# Design review: a minibinder against a Tad2 family protein

The target is a Thoeris anti-defense protein of the Tad2 family, from Bacillaceae.

Target sequence: MNIQEATKIALKEGKFIARTNFKDHAKIQPTNGIGGCILSMVDNSKEPRGGWQPSADDLIADDWTVIEGDYGKYTTAKIKGITIEL

Starting design, an 84-residue helical minibinder: SNELSAAEQAAADRAVAFLKARDYDALREFMYILAGYDSLSPDDREEYKYNVNFLIFWAEQNPSDKSIRKAAEVMVIFARIIRQ

In silico complex, binder last:
Amino acid sequence: MNIQEATKIALKEGKFIARTNFKDHAKIQPTNGIGGCILSMVDNSKEPRGGWQPSADDLIADDWTVIEGDYGKYTTAKIKGITIEL
Amino acid sequence: SNELSAAEQAAADRAVAFLKARDYDALREFMYILAGYDSLSPDDREEYKYNVNFLIFWAEQNPSDKSIRKAAEVMVIFARIIRQ
């Protein structure tokens, strides 16, 4: 499906979007919030990052799909090697 | 340490107000002043910016007064750490 169709379904169902070539590794949550689209790893191995920007190829692609996912349980934050429990 | 001075508690109170209002531009401006952002190295700027944005995201995924307070406090603690 195209990015518009995938985004509409993901918003409605509280799910994620991905292109077929990265759906096993990365997931994108479309949001209407200030953070925009949120990129994270499917396995949540890294903290999520807001501000994902599509390439022109991403905008016109037809290999978009809706995938299941979550953000996991983030229990810590870290700066300069110092960890704090959340 | 995770303990806040009286001044840091007042800063966390202000950050809580910005988080509750969802005024994230004002929150970032306030936190960047507190962290001495303009005097940081480029890498330290990016690391502090990343952590402020992560804590906003974390608070949104765990919406409660407790989570909002925790995010605000950690932002203040991280401002102290990154300034050193």

The site combines the target's C-terminal stretch, Tyr74 to Leu86, with Ile38, Tyr71 and the loops around Ile34 and Arg49. The starting binder meets it with helices 3 and 4. All structures and effects on binding described here are computed, not measured. Each mutant is made from, and compared with, the working design, meaning the best one so far.

## 1. Glu60Asp

The predicted interaction between the target and the Glu60Asp mutant is unaffected. Neither acid holds a steady target contact from this helix 3 position, so shortening the side chain has little to change. The starting design remains the working design.

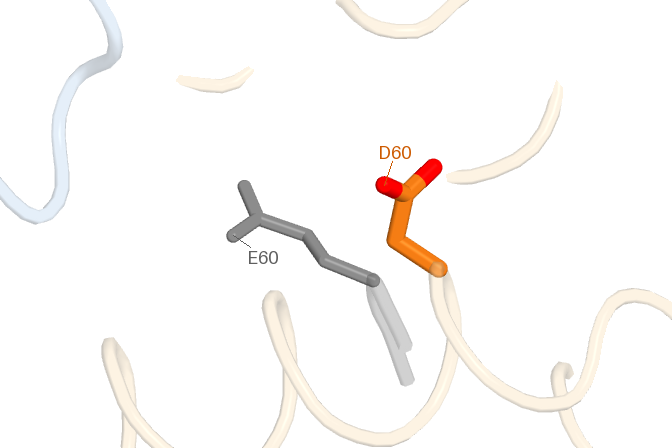
Glu60Asp, with the old side chain gray and the new one orange; target residues, blue in these close-ups, are too distant to appear. Dashes in these pictures mark polar contacts in a single prediction; the text follows the consensus of the predictions, so the two can differ.

## 2. Tyr24Leu, Glu29Arg and Lys49Arg

The computed effect of Tyr24Leu, Glu29Arg and Lys49Arg together is an improvement in binding. None of the original residues has a steady target contact. Now Leu24 in helix 2 rests against target Ile34, binder Arg49 in helix 3 hydrogen-bonds to target Gln53, and Arg29 in helix 2 stays out of contact.

Binder Asn53 and Ile56 also reach target Gly50 and Gly35, although binder Gln61 leaves target Tyr71. This mutant cannot apportion the credit, and all three mutations enter the working design.

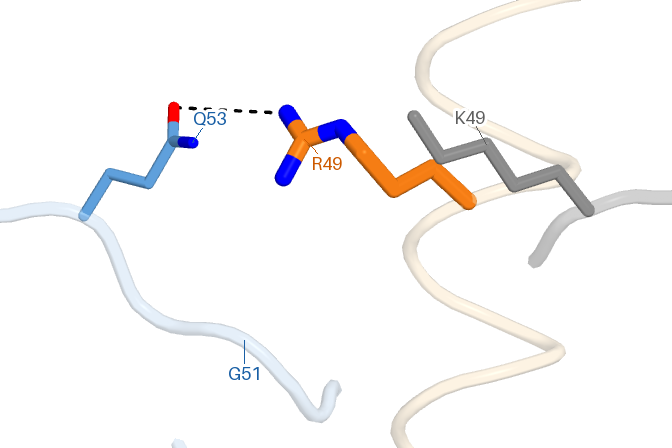
Lys49Arg, with target Gly51 and Gln53.

## 3. Leu24Tyr

One would expect the Leu24Tyr mutant, which restores the original residue, to bind more weakly than the working design. Leucine lies against target Ile34, whereas with tyrosine the binder cannot be placed reliably. The reversion suggests that Leu24 contributes to the previous gain, perhaps because a compact aliphatic side chain fits here better than a phenol ring. Leu24 stays.

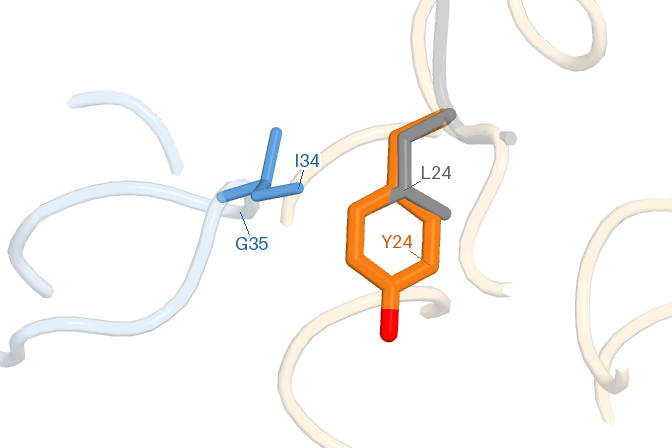
Leu24Tyr laid onto the earlier design's pose, with target Ile34 and Gly35.

## 4. Phe54Leu

Phe54Leu leaves predicted affinity diminished. From helix 3, the phenylalanine spans target Pro48, Tyr74 and Leu86, but leucine keeps only Pro48. Contacts also shift elsewhere, with binder Leu24 leaving target Ile34. The smaller side chain probably underfills this hydrophobic patch, and Phe54 is retained.

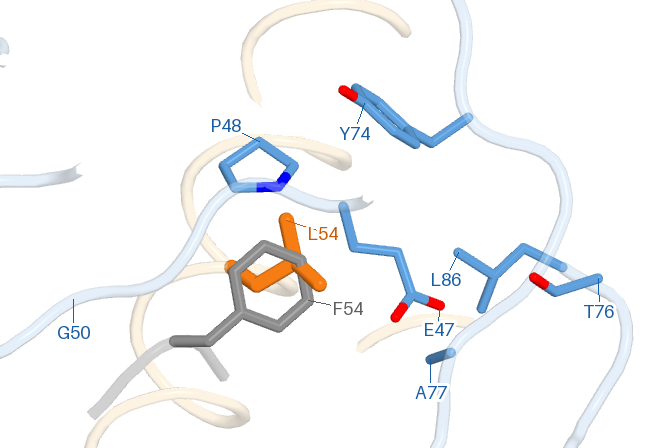
Phe54Leu, with target residues including Pro48, Tyr74 and Leu86.

## 5. Leu55Ala

With the working design as the baseline, Leu55Ala sharply lowers predicted affinity. Leu55 in helix 3 touches target Leu86, and the alanine mutant has no dependable binding pose. Trimming to a methyl group may remove both that hydrophobic contact and support within the binder. The mutation is dropped.

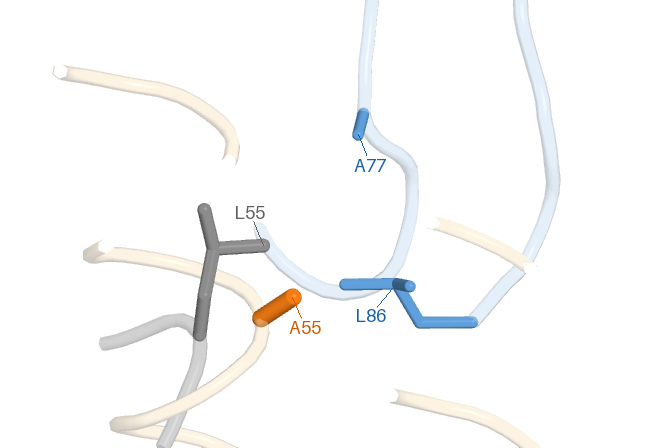
Leu55Ala, with target Ala77 and Leu86.

## 6. Phe54Trp

Phe54Trp probably impairs binding, according to the prediction. Tryptophan keeps target Pro48, touches Ala77 and hydrogen-bonds to the Thr76 backbone, but gives up Tyr74 and Leu86. Binder Lys70 also loses its hydrogen bond to the backbone of target Glu85.

Both the smaller and the larger replacement lose Tyr74 and Leu86, which suggests that shape matters more than bulk. Phe54 stays.

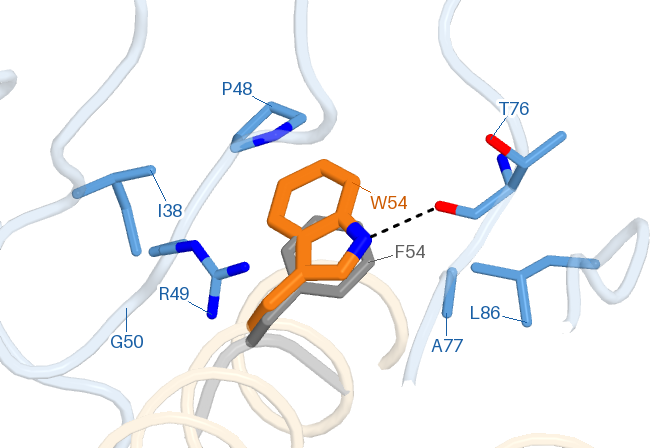
Phe54Trp, with target residues including Pro48, Thr76, Ala77 and Leu86.

## 7. Glu60Asp

The modelled interaction benefits greatly from Glu60Asp on the current working design. Here Glu60 lies against target Gly33, while Asp60 nestles against target Ile34 and Gly35 and hydrogen-bonds to their backbones. The shorter side chain plausibly puts its carboxylate where the loop's amides can reach it.

Binder Arg22 and Arg28 gain hydrogen bonds to the backbones of target Asn32 and Gly50, respectively, though some packing is lost, including binder Leu24 on target Ile34. The same mutation is neutral in mutant 1, so its value appears to depend on the mutations adopted since. Asp60 is carried forward.

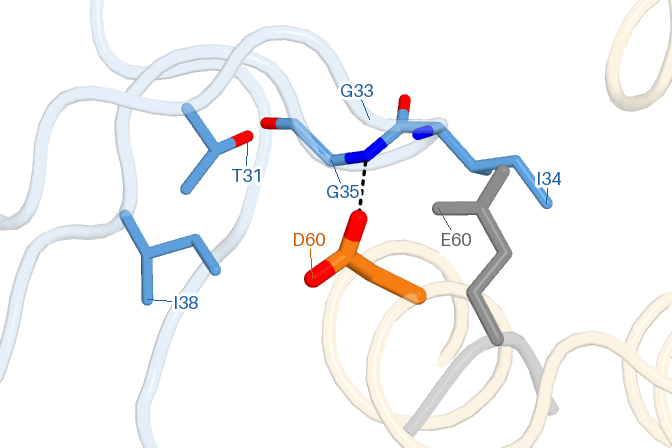
Glu60Asp, with target Thr31, Gly33, Ile34, Gly35 and Ile38.

## 8. Arg22Phe

The computed effect of Arg22Phe on binding is a large reduction. From a binder loop, Arg22 hydrogen-bonds to the backbone of target Asn32 and lies along Gly33 and Ile34. Phenylalanine, which has no side-chain donor, keeps only Ile34. Binder Arg28 also loses its hydrogen bonds to target Gly50 and Gly51. Hydrophobic contact seems a poor substitute for these polar links, and Arg22 remains.

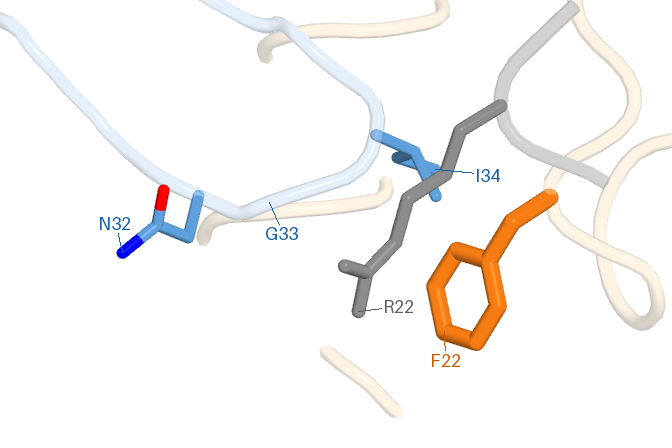
Arg22Phe, with target Asn32, Gly33 and Ile34.

## 9. Phe57Tyr

One would expect the Phe57Tyr mutant to bind much more weakly. Both rings reach from helix 3 to target Ile38, Pro48, Arg49, Tyr71 and Tyr74, so the contacts do not explain the result. One possibility is that the added hydroxyl is buried without a partner. Phe57 is kept.

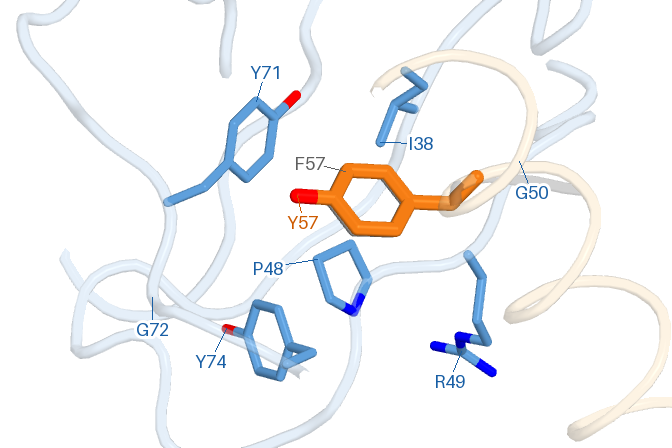
Phe57Tyr, with target residues including Ile38, Pro48, Arg49, Tyr71 and Tyr74.

## 10. Leu24Tyr, Asn51Ala and Asn53Asp

Leu24Tyr, Asn51Ala and Asn53Asp together leave predicted affinity greatly diminished. Beforehand, Leu24 only grazes the target. In helix 3, Asn51 hydrogen-bonds to the backbone of target Lys78, and Asn53 lies against target Arg49 with a main-chain hydrogen bond to Gly50.

The mutant has no reliable pose to inspect. Tyr24 is already suspect from mutant 3, and alanine cannot make Asn51's bond, but no single mutation can be blamed. The set is dropped.

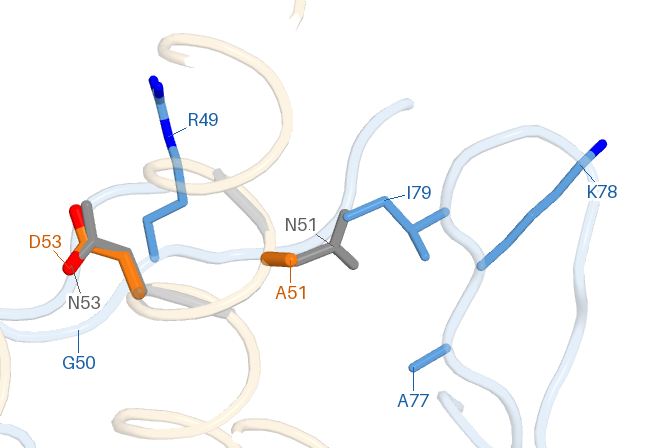
Asn53Asp and Asn51Ala laid onto the earlier design's pose, with target Arg49, Gly50, Ala77, Lys78 and Ile79.

## 11. Tyr50Asn

Tyr50Asn keeps predicted affinity at about the baseline. Tyr50 in helix 3 covers target Lys46, Glu47 and Arg49 and hydrogen-bonds to Glu47, whereas asparagine touches only Arg49. Meanwhile, binder Phe54 regains target Pro48 and binder Lys70 regains its bond to target Glu85. Either these compensate or the tyrosine's contacts are worth little. The working design keeps Tyr50.

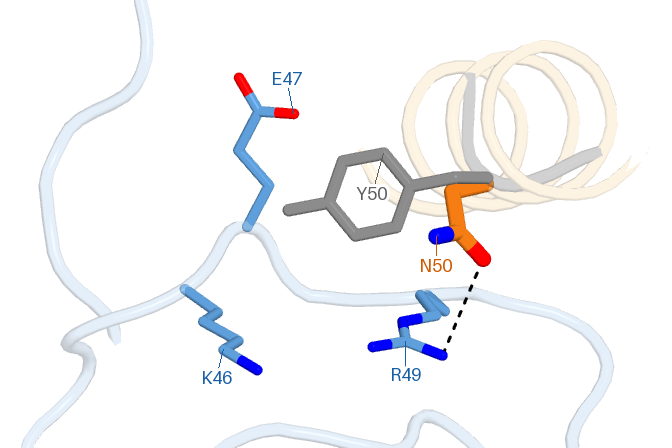
Tyr50Asn, with target Lys46, Glu47 and Arg49.

## 12. Leu19Glu, Arg22Tyr and Phe57Gln

Leu19Glu, Arg22Tyr and Phe57Gln together probably impair binding severely in the model, and the pose shifts. Position 19 in helix 1 loses its faint touch on target Ile34. Tyr22 leaves the target's Asn32 loop and merely brushes target Leu11. Gln57 hydrogen-bonds to target Gln29 and keeps Tyr71, but abandons the rest of the phenylalanine's pocket.

The loss agrees with mutants 8 and 9, though it cannot be divided among the mutations. None is kept.

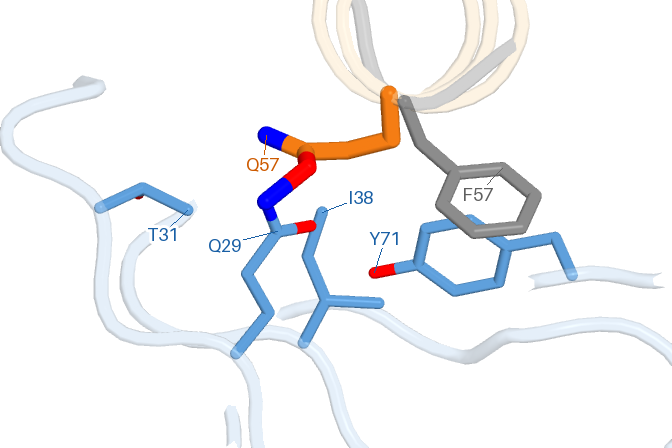
Phe57Gln, with the old binder laid onto the new pose, beside target Gln29, Thr31, Ile38 and Tyr71.

## 13. Phe78Trp

The predicted interaction suffers heavily with Phe78Trp. From helix 4, either ring meets target Ala77, Lys78, Ile79 and Ile84, and binder Tyr48 and Asn51 even gain contact with target Ile79. The contacts offer no explanation, although the larger indole may strain a snug fit. Phe78 stays.

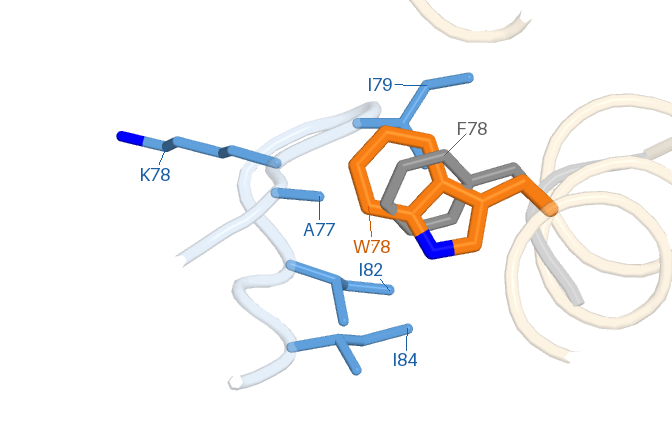
Phe78Trp, with target Ala77, Lys78, Ile79, Ile82 and Ile84.

## 14. Asn53Asp

The computed effect of Asn53Asp alone is an improvement in binding. Aspartate keeps the packing against target Arg49 and the main-chain bond to target Gly50, and adds a salt bridge to that arginine. Binder Glu46 also pairs with it.

These charge pairs apparently outweigh the new proximity of binder Arg49 to target Arg49, and the loss of binder Phe57's contact with that residue and of binder Tyr50's bond to the target Glu47 side chain. Asp53 joins the working design, showing that a losing set such as mutant 10 can hide a useful mutation.

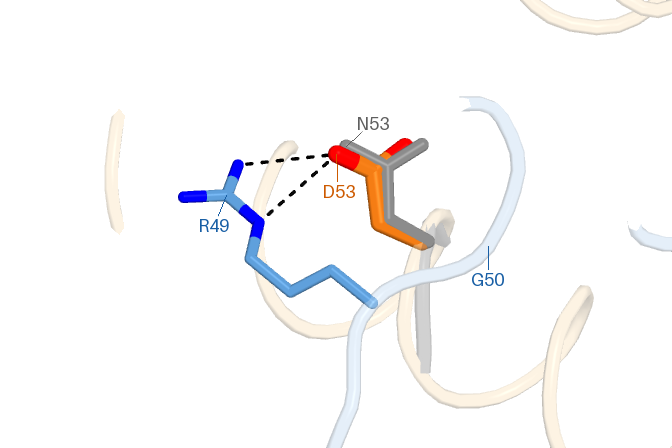
Asn53Asp, with target Arg49 and Gly50.

## 15. Ile81Val

One would expect the Ile81Val mutant to bind about as tightly as the working design. Valine preserves this helix 4 position's contacts with target Ile79, Lys80 and Ile82, so the extra carbon seems dispensable. Binder Trp58 loses its hydrogen bond to the target Tyr74 backbone without evident cost. Ile81 remains.

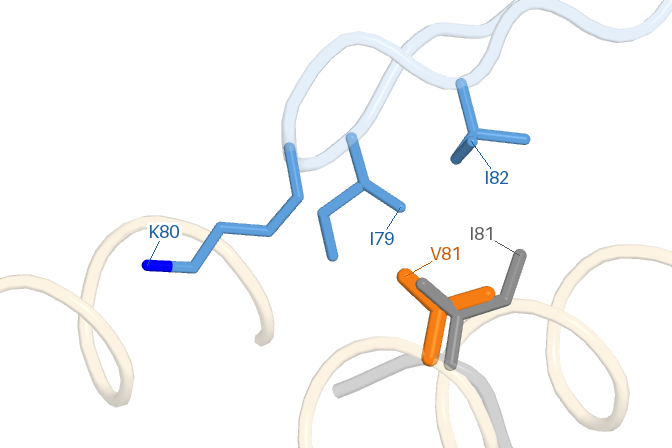
Ile81Val, with target Ile79, Lys80 and Ile82.

## 16. Asp25Ile

Predicted affinity is retained with Asp25Ile. Asp25 in helix 2 hydrogen-bonds to target Gln53, while isoleucine makes no lasting contact, and binder Leu55 slips off target Leu86. The hydrogen bond may be worth little because water can replace it. The working design is unchanged.

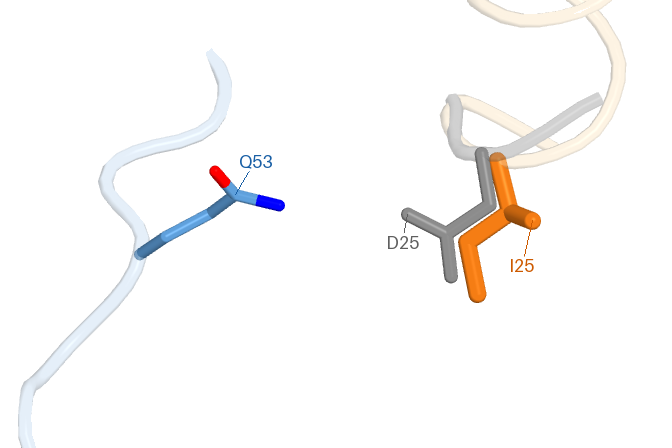
Asp25Ile, with target Gln53.

## The final design

The best design is mutant 14, which carries Tyr24Leu, Glu29Arg, Lys49Arg, Asn53Asp and Glu60Asp. It is predicted to bind far better than the start, with a confidently modelled interface.

Final sequence: SNELSAAEQAAADRAVAFLKARDLDALRRFMYILAGYDSLSPDDREEYRYNVDFLIFWADQNPSDKSIRKAAEVMVIFARIIRQ

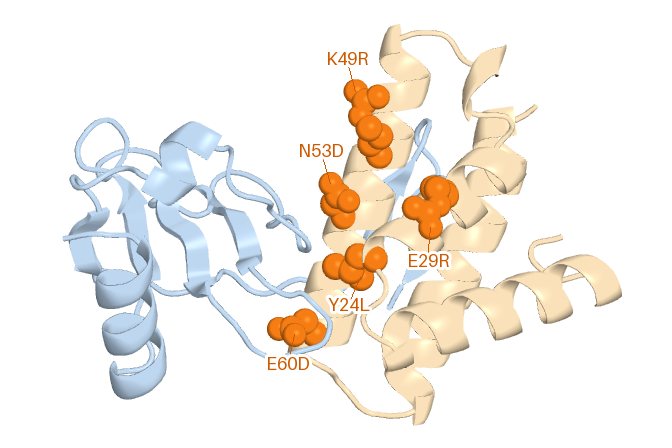
The final complex, with the target pale blue, the binder pale orange and side chains that differ from the start as orange spheres.

## What this target wants from a binder

The predictions favor a closely fitted hydrophobic center. Binder Phe54 lies against target Pro48, Tyr74 and Leu86, Phe57 against target Ile38, Tyr71 and Tyr74, and Phe78 against target Ala77 to Ile79 and Ile84. Every replacement tried for these rings fares worse, even those that preserve the contacts. Leucine is preferred to alanine at binder position 55, and to tyrosine at 24.

Around that center, the predictions favor polar groups matched to the target's loops. Binder Asp60 bonds to the backbone of target Ile34 and Gly35, a gain seen only after the changes at 24, 29 and 49. Binder Arg22 bonds to the target Asn32 backbone, and binder Asp53 pairs with target Arg49. Binder Arg28 and Asn51 also hold target backbone, but neither is tested alone.

Binder positions 25, 50 and 81 each tolerate the substitution tried and look like the places with room to vary. The changes to avoid, on these predictions, are resizing the central rings, making position 57 more polar, trimming Leu55 and exchanging Arg22 for an aromatic residue.